# Changing a minibinder against an AMMECR1 domain-containing protein

The target is an AMMECR1 domain-containing protein from Marinobacterium.

Target sequence: MSFSNQLLGEVHELARQSLLASFGRAVEPDEPKALEAPGCCFVTLTKHGALRGCIGSLEPHRSLARDVIENSRSAAFSDPRFPVLGESELGDLEIEVSILGPHREIRIASEQELLEALEPGIDGLVLVFEGRRATFLPSVWEQLAEPVDFLQALKRKAGLPEQFWSEDMRWYRYGVQRVGGWLIARG

Starting binder sequence: MRVNLNLDFLESLPREKVEEFERRLEEELGLEPEEYEVRNEPIKIRDPPARGESLIVNILIEVPDDPEERARAKREFRDRVDRIFDEVLASR

Predicted complex (target, then binder):
Amino acid sequence: MSFSNQLLGEVHELARQSLLASFGRAVEPDEPKALEAPGCCFVTLTKHGALRGCIGSLEPHRSLARDVIENSRSAAFSDPRFPVLGESELGDLEIEVSILGPHREIRIASEQELLEALEPGIDGLVLVFEGRRATFLPSVWEQLAEPVDFLQALKRKAGLPEQFWSEDMRWYRYGVQRVGGWLIARG
Amino acid sequence: MRVNLNLDFLESLPREKVEEFERRLEEELGLEPEEYEVRNEPIKIRDPPARGESLIVNILIEVPDDPEERARAKREFRDRVDRIFDEVLASR
């Protein structure tokens, strides 16, 4: 899946408008025809360089447009890790949309094969095991550059010991295209 | 020995395709209805929170007692289930 710079700009504008509309600062956006196909995304809000909210979808279950709108609002108002977004914060926010490509299972026979298959900086990764699920977006590689560290942290996120391995684990990779910028234009 | 094979496809199926998937499990793999459970479940990830549904499949299967043979039997069975899932997902 490849989105043009124009289409990525439309995605970012949709995310911006959905939040601004929630505060009465814009008209409720229509769903663009160009974004009506099923798709999924994560929306990340940052404030002064720090995470302020992040909500997403791991599989397409609605149009990409609807997913962008709903996840933008959820990141602002329904992320339990953070307070509800206040209007006074809008001038300090950046909003980024990560549009997910299709999940592809990584078929491997061992943990060493998995470590060798991972592409730092590129792969988003989902771990599933006996009802446990965890994911890292590709941006996490910026903090955990080594595959071993990345994998151990993902296991820990899933509630598993860092050294745990089972053939019953399933691993999925996905790519993203990202677009972001200030929620309120600067200058 | 008898083990539960749990498969999480990280992708859901519409109800009519779930029914087709179940029929194929029975016809192609010889499973009785009491030997499996198939349903879509909400994806629940908390950091970052993520949404979606996933098809969850639990199947009771007979495998060898030897650990190495058991692992191989489970992989082969899983591959057959995965093939059925892929074909059902792609069908119209």

All structures and binding outcomes here are computed predictions, not measurements.

## K to L at position 44 and K to I at position 74

Under these two changes, the binder's predicted affinity moves sharply downward. In the starting design, binder K44 only grazes target R133, while K74, on the binder's second helix, forms a salt bridge with target D168. Isoleucine has no charge to sustain that pairing. The variant cannot be placed reliably on the target, however, so neither change can be singled out. The starting design remains the current lead.

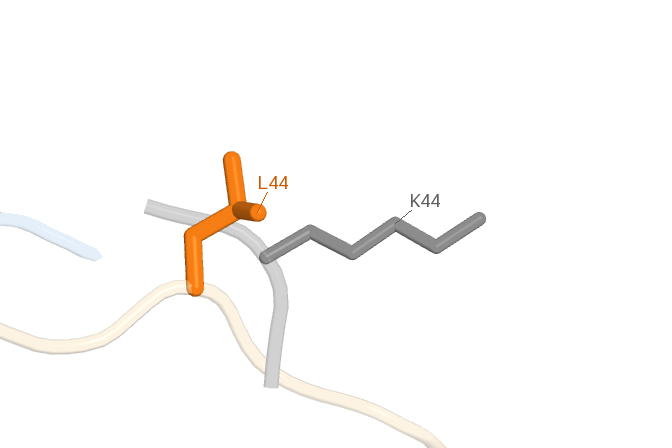
K to L at position 44 on the starting pose, with the old side chain gray and the new one orange; target residues, blue in other close-ups, are too distant to appear. Here and below, any dashes link polar atoms that lie close in one sampled model; the discussion ignores those that don't recur across predictions.

## F to Y at position 9 and E to Q at position 11

Against the target, this variant is predicted to perform better than the current lead. Both positions lie in a binder loop. Y9 brushes target R170 and Y172 much as phenylalanine does, while Q11 turns a glancing contact with target E59 into a hydrogen bond. Replacing an acid with a neutral amide beside another acid plausibly helps, though the two changes are not separated here. Both are carried forward.

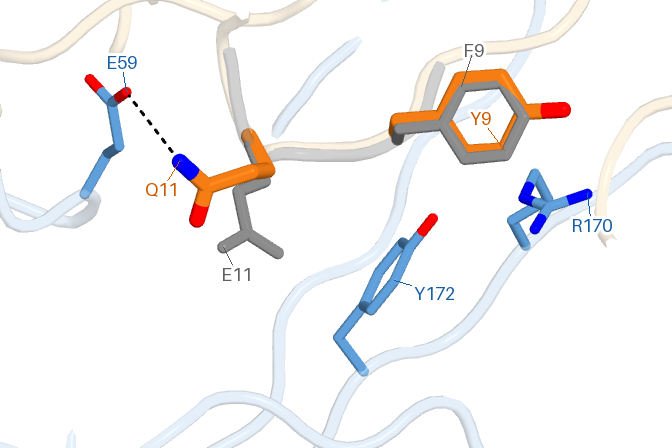
F to Y at position 9 and E to Q at position 11, with target E59, R170 and Y172.

## Y to V at position 9

With valine at position 9, the binder is expected to grip the target worse. The binder's Y9 lightly touches target R170 and Y172, whereas the shorter valine reaches only Y172. The hydrogen bond from binder Q11 to target E59 also disappears. An aromatic ring may therefore help position this loop even when its own contacts are faint. Y9 stays.

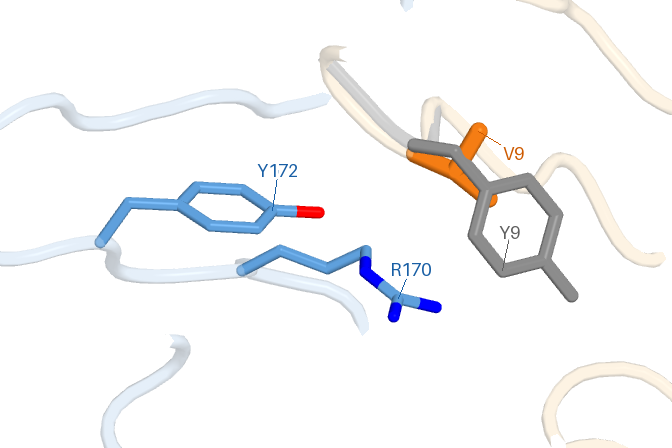
Y to V at position 9, with target R170 and Y172.

## D to N at position 8 and P to N at position 49

Following these changes, the complex shows severely impaired binding in the prediction. In the current lead, D8 on the binder's first strand rests against target V128, forms a salt bridge with R133 and has a backbone hydrogen bond to Y172. Binder P49 sits against target I55 and pairs its backbone with G56.

The variant has no dependable bound arrangement. Asparagine removes a charge at one site and proline's rigidity at the other, and either loss could be responsible. Neither change is kept.

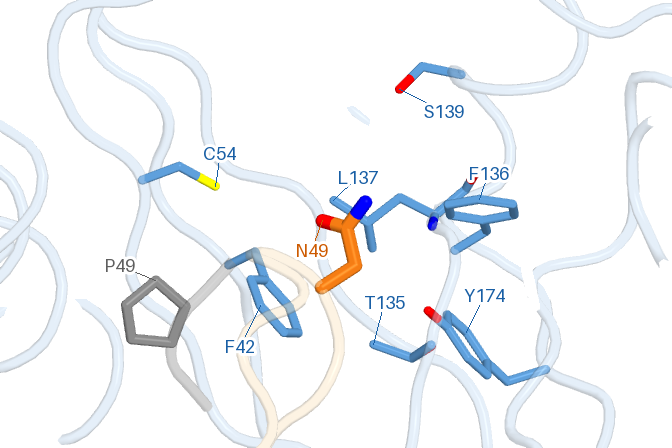
P to N at position 49, overlaid on the current lead's pose, with target residues including F42, C54 and T135.

## D to Y at position 47

Tyrosine at position 47 likely makes a poorer binder than the current lead. D47, in a binder loop, forms a salt bridge with target R81 and both leans on and makes a backbone hydrogen bond to target K157. Tyrosine keeps that hydrogen bond and lies against R81, but cannot pair with its charge. The arginine appears better served by an acid than by a ring, and D47 is retained.

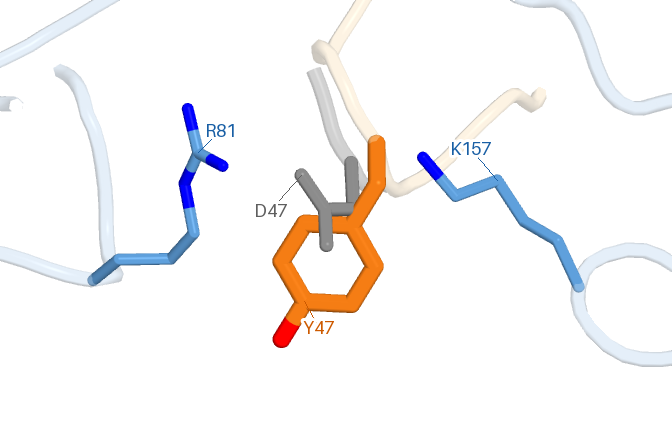
D to Y at position 47, with target R81 and K157.

## Q to E at position 11 and E to Q at position 53

Under this pair of changes, computed affinity hardly moves. Binder position 11 gives up its hydrogen bond to target E59 and settles against target H103. Position 53, on the binder's third strand, keeps its backbone hydrogen bond to E59. The bond from Q11 may be dispensable, or the two changes may offset each other. The current lead is unchanged.

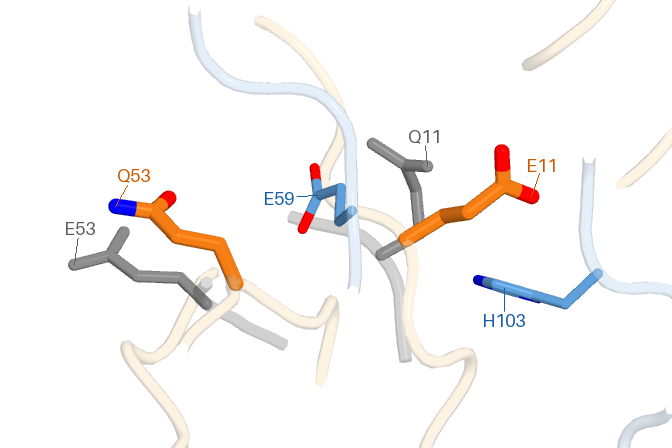
Q to E at position 11 and E to Q at position 53, with target E59 and H103.

## I to L at position 45 and V to I at position 88

In the prediction, this variant performs better against the target than the current lead. On the binder's second strand, I45 lies against target R133, A134 and T135, while its replacement meets L58 and R133. Leucine branches farther from the backbone, which may suit this patch.

Binder position 88 has no lasting target contact with either residue, but an indirect effect is possible: along the same helix, D86 replaces D79 in a salt bridge with target R107. Both changes join the current lead, which loses the hydrogen bond from its Q11.

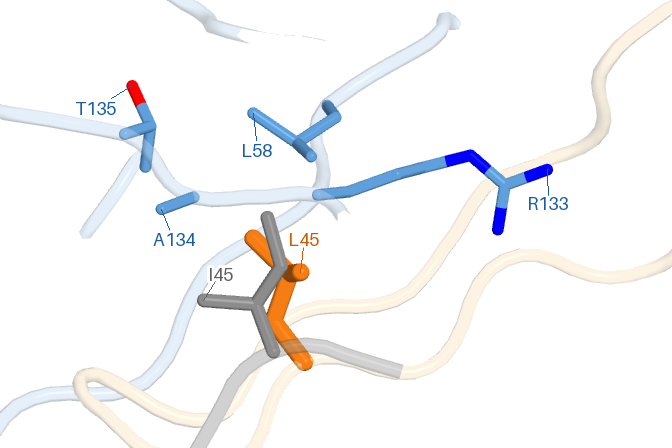
I to L at position 45, with target L58, R133, A134 and T135.

## I to F at position 43

With phenylalanine at position 43, the modelled binder grips the target better. I43, also on the binder's second strand, contacts only target R133, whereas the ring reaches both R133 and L58. A broad, flat side chain can cover a leucine and the nonpolar stretch of an arginine together, which probably contributes.

The neighboring strand adjusts too: binder A50 shifts from target L58 to G56, and binder R51 gains contact with target S57 and H61. Although binder K74 loses its salt bridge, F43 is carried forward.

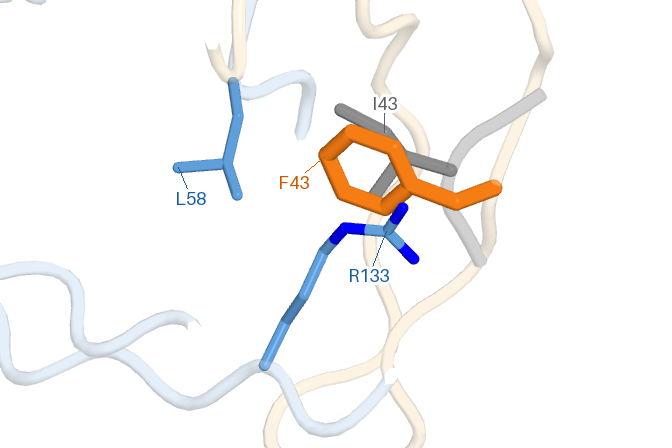
I to F at position 43, with target L58 and R133.

## D to L at position 47 and D to M at position 82

Following these changes, predicted binding is greatly impaired. Binder D47 pairs with target R81, and D82, on the binder's second helix, pairs with target R107 and R170. Leucine and methionine offer no negative charge to those arginines, and no trustworthy placement emerges for the variant. Lost charge pairing is a reasonable explanation, though each site's share is unknown. Both aspartates stay.

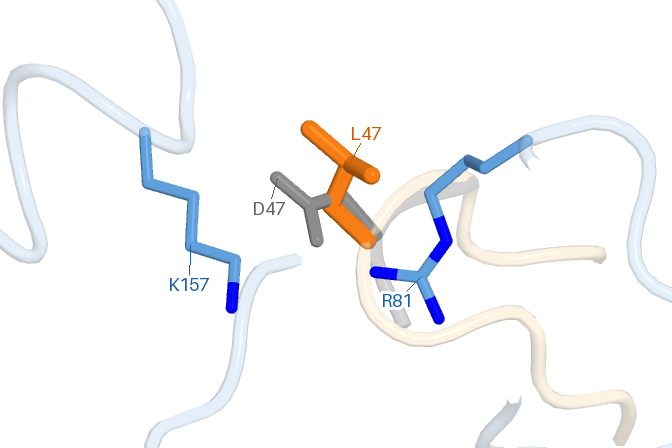
D to L at position 47, with target R81 and K157.

## S to H at position 54 and R to H at position 75

These two histidines likely make a far poorer binder than the current lead. Binder S54 only skims target E59 and R133, while H54 presses against R133 and hydrogen-bonds to it. Meanwhile, the salt bridge from binder R75 to target E167 fades to a faint touch, and binder A50 and R51 lose some packing. The bulkier residue at 54 may be displacing the third strand, so a new contact need not be a net gain. The variant is set aside.

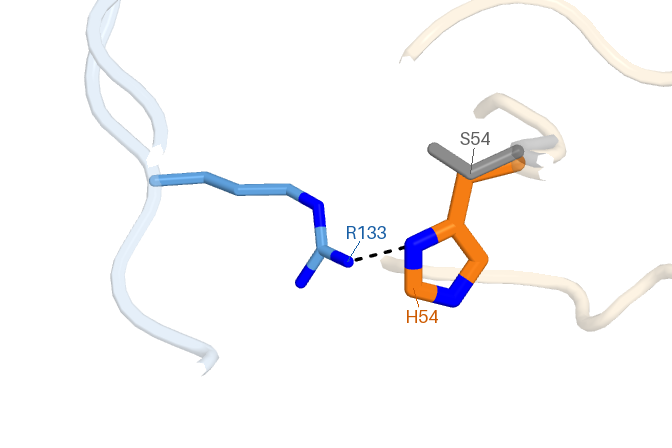
S to H at position 54, with target R133.

## L to Y at position 45 and E to H at position 53

Under these changes, expected affinity moves downward. Binder Y45 keeps leucine's contacts with target L58, R133 and T135 and adds A134. Binder H53 preserves the backbone hydrogen bond to target E59 while removing a nearby like charge.

The apparent costs lie elsewhere: binder F43, P48 and R51 lose their packing against target L58, C54 and S57, respectively. Tyrosine may crowd its neighbors, although the histidine could also contribute. Neither is kept.

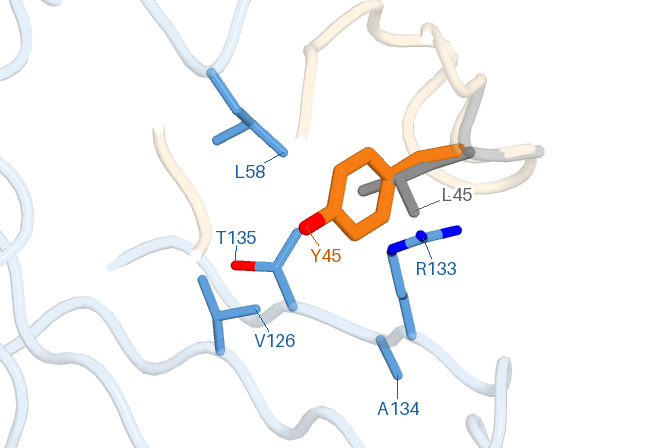
L to Y at position 45, with target L58, V126, R133, A134 and T135.

## P to E at position 48 and P to W at position 49

Against the target, this variant is computed to perform far worse than the current lead. Binder P48 nestles against target F42 and C54, but glutamate merely grazes I55. Tryptophan at binder position 49 lies against target R81, giving up I55, D79 and the backbone bond to G56. Binder D47 also loses its salt bridge and hydrogen bond. The prolines probably hold the loop in a shape that supports all these contacts, and both remain.

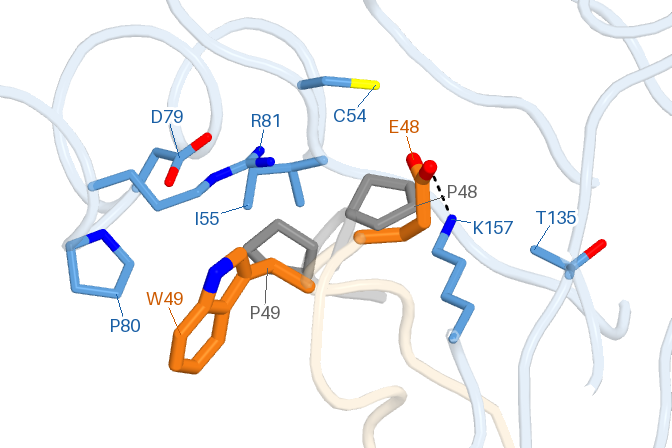
P to E at position 48 and P to W at position 49, with target residues including C54, I55, D79 and R81.

## R to T at position 51

With threonine at position 51, the binder is predicted to grip the target about the same. The arginine's packing against target S57 and H61 is lost, but the backbone hydrogen bonds to target G56 and L58 persist. This suggests that strand pairing is the position's main job, and threonine is well suited to strands. The current lead keeps R51.

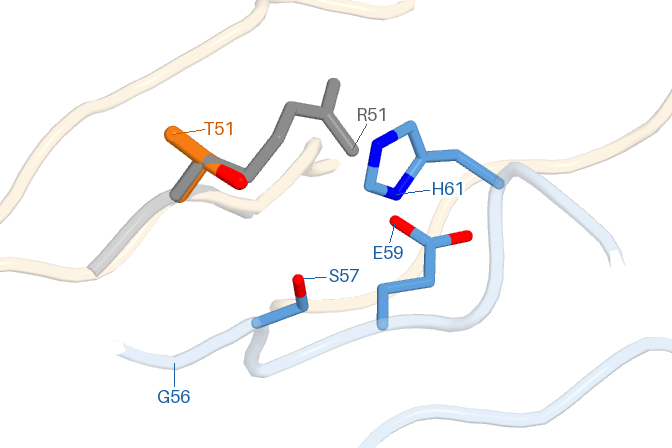
R to T at position 51, with target G56, S57, E59 and H61.

## R to K at position 75

Following the change to lysine, the complex shows essentially unchanged predicted binding. Binder R75 forms a salt bridge with target E167, which lysine scarcely reaches. That particular bridge therefore seems dispensable, at least while the position remains positively charged. The change is not adopted.

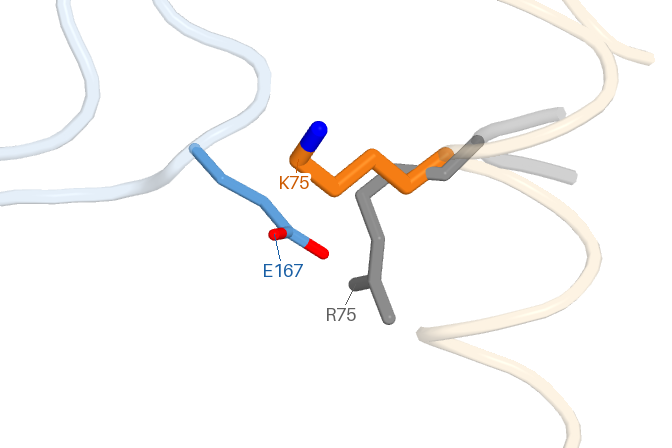
R to K at position 75, with target E167.

## F to Q at position 43 and R to Q at position 51

Glutamine at both positions likely gives a much poorer binder than the current lead. Binder Q43 hydrogen-bonds to target R133 in place of the ring's packing against L58 and R133. Binder Q51 contacts target I55 and keeps the backbone bond to G56, but loses the one to L58. Binder A50 loses its packing as well.

Since position 51 tolerates threonine, suspicion falls on the missing ring, although glutamine at 51 may disturb the strand in its own way. Both changes are dropped.

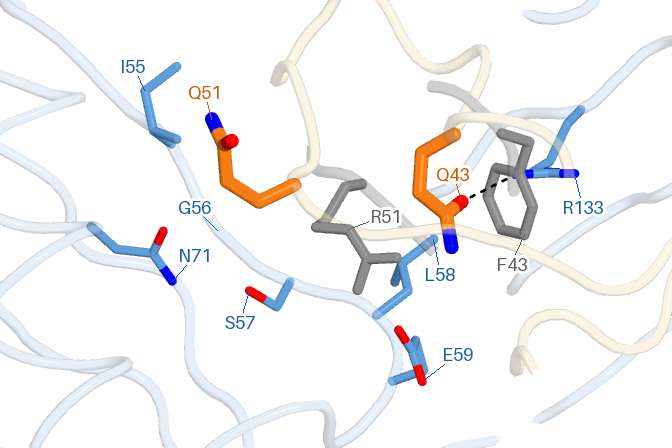
F to Q at position 43 and R to Q at position 51, with target residues including I55, G56, L58 and R133.

## L to Y at position 45 and R to Q at position 75

Under this combination, modelled affinity falls steeply. Binder Y45 again adds target A134 to its contacts, and binder P48 and R51 again come away from target C54 and S57. The repetition supports the idea that tyrosine is too bulky here. Binder Q75 has neither a positive charge nor a stable contact with target E167, which may deepen the loss, though it is not tested alone. The current lead stands.

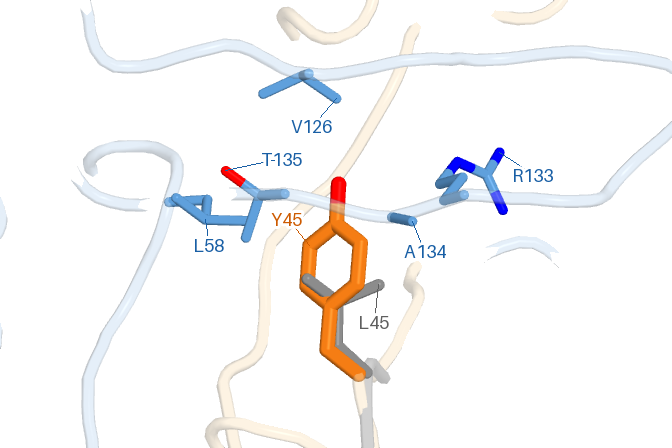
L to Y at position 45, shown among target L58, V126, R133, A134 and T135.

## A to E at position 50

Against the target, the glutamate variant is predicted to perform far worse than the current lead. A50, on the binder's third strand, tucks against target F42 and G56. The variant has no reliable bound structure to inspect, but this single change isolates the position. A long, charged side chain probably cannot fit a close, largely nonpolar site that suits a methyl group. A50 stays.

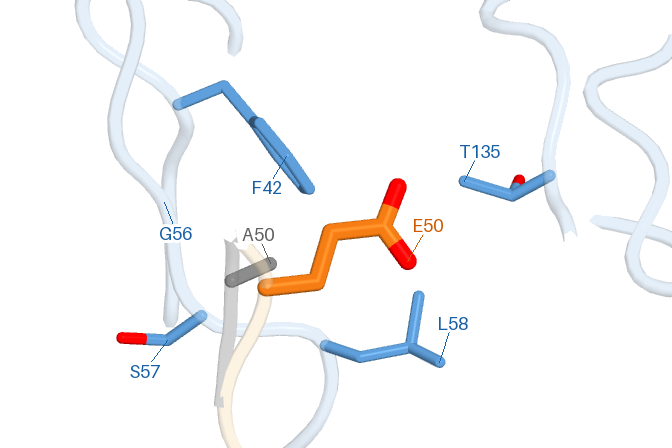
A to E at position 50, with target F42, G56, S57, L58 and T135.

## F to N at position 43 and D to E at position 82

With these changes, the binder is expected to grip the target much worse. Asparagine removes the binder ring that covers target L58 and R133. Glutamate keeps the charge facing target R107 and R170 but extends it by one carbon. The variant's placement is too uncertain to reveal new contacts. The result echoes the other polar replacement at position 43, though an effect from position 82 cannot be excluded. Neither change is kept.

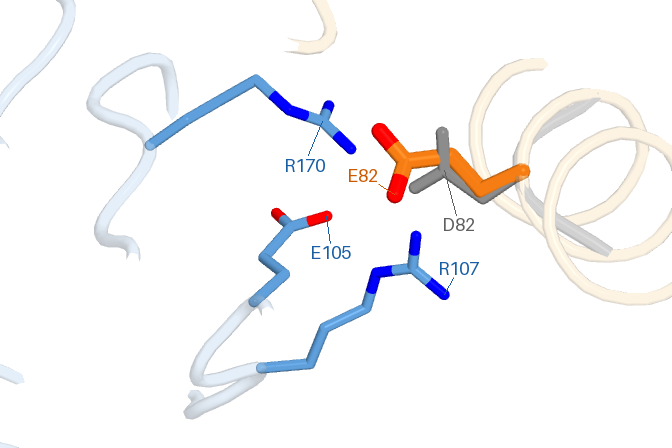
D to E at position 82, overlaid on the current lead's pose, with target E105, R107 and R170.

## The resulting design and what the target favors

The best design overall carries F to Y at position 9, E to Q at position 11, I to F at position 43, I to L at position 45 and V to I at position 88. It is predicted to bind far better than the starting design, and its interface is modelled with confidence.

Final binder sequence: MRVNLNLDYLQSLPREKVEEFERRLEEELGLEPEEYEVRNEPFKLRDPPARGESLIVNILIEVPDDPEERARAKREFRDRVDRIFDEILASR

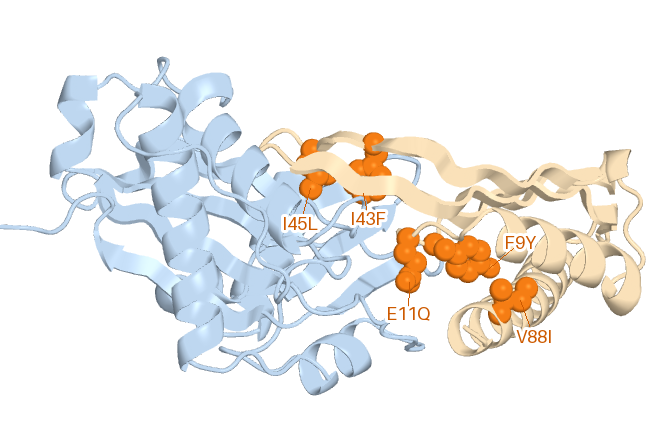
The whole final complex, with the target pale blue, the binder pale orange and the side chains that differ from the start as orange spheres.

The predictions favor a closely fitted binder segment from position 43 to 51. Nonpolar side chains suit the patch around target L58 and R133: phenylalanine at binder position 43, the only gain traced to a single change, and a medium-sized residue such as leucine at 45. Next come an acid at 47 for target R81, prolines at 48 and 49, and a small residue at 50. Position 51 appears to need backbone pairing with target G56 and L58 more than it needs arginine.

Around this segment, the favored binder has an aromatic residue at 9 and a leucine at 10, the latter untested but lying against target H103, V126 and Y172. Its aspartates meet target arginines: D8 pairs with R133, D82 with R107 and R170, and D86 with R107. Support for D8 and D82 comes from contacts and paired changes, and for D86 from contacts alone. Either arginine or lysine serves at binder position 75.

The predictions argue against glutamate at binder position 50, tyrosine at 47 and valine at 9. Less directly, they disfavor polar residues at 43, extra bulk at 45 or 54, and replacing the loop prolines. Above all, they favor changes that leave the neighboring loop and strand seated on the target, since several variants gain a local contact while predicted binding falls.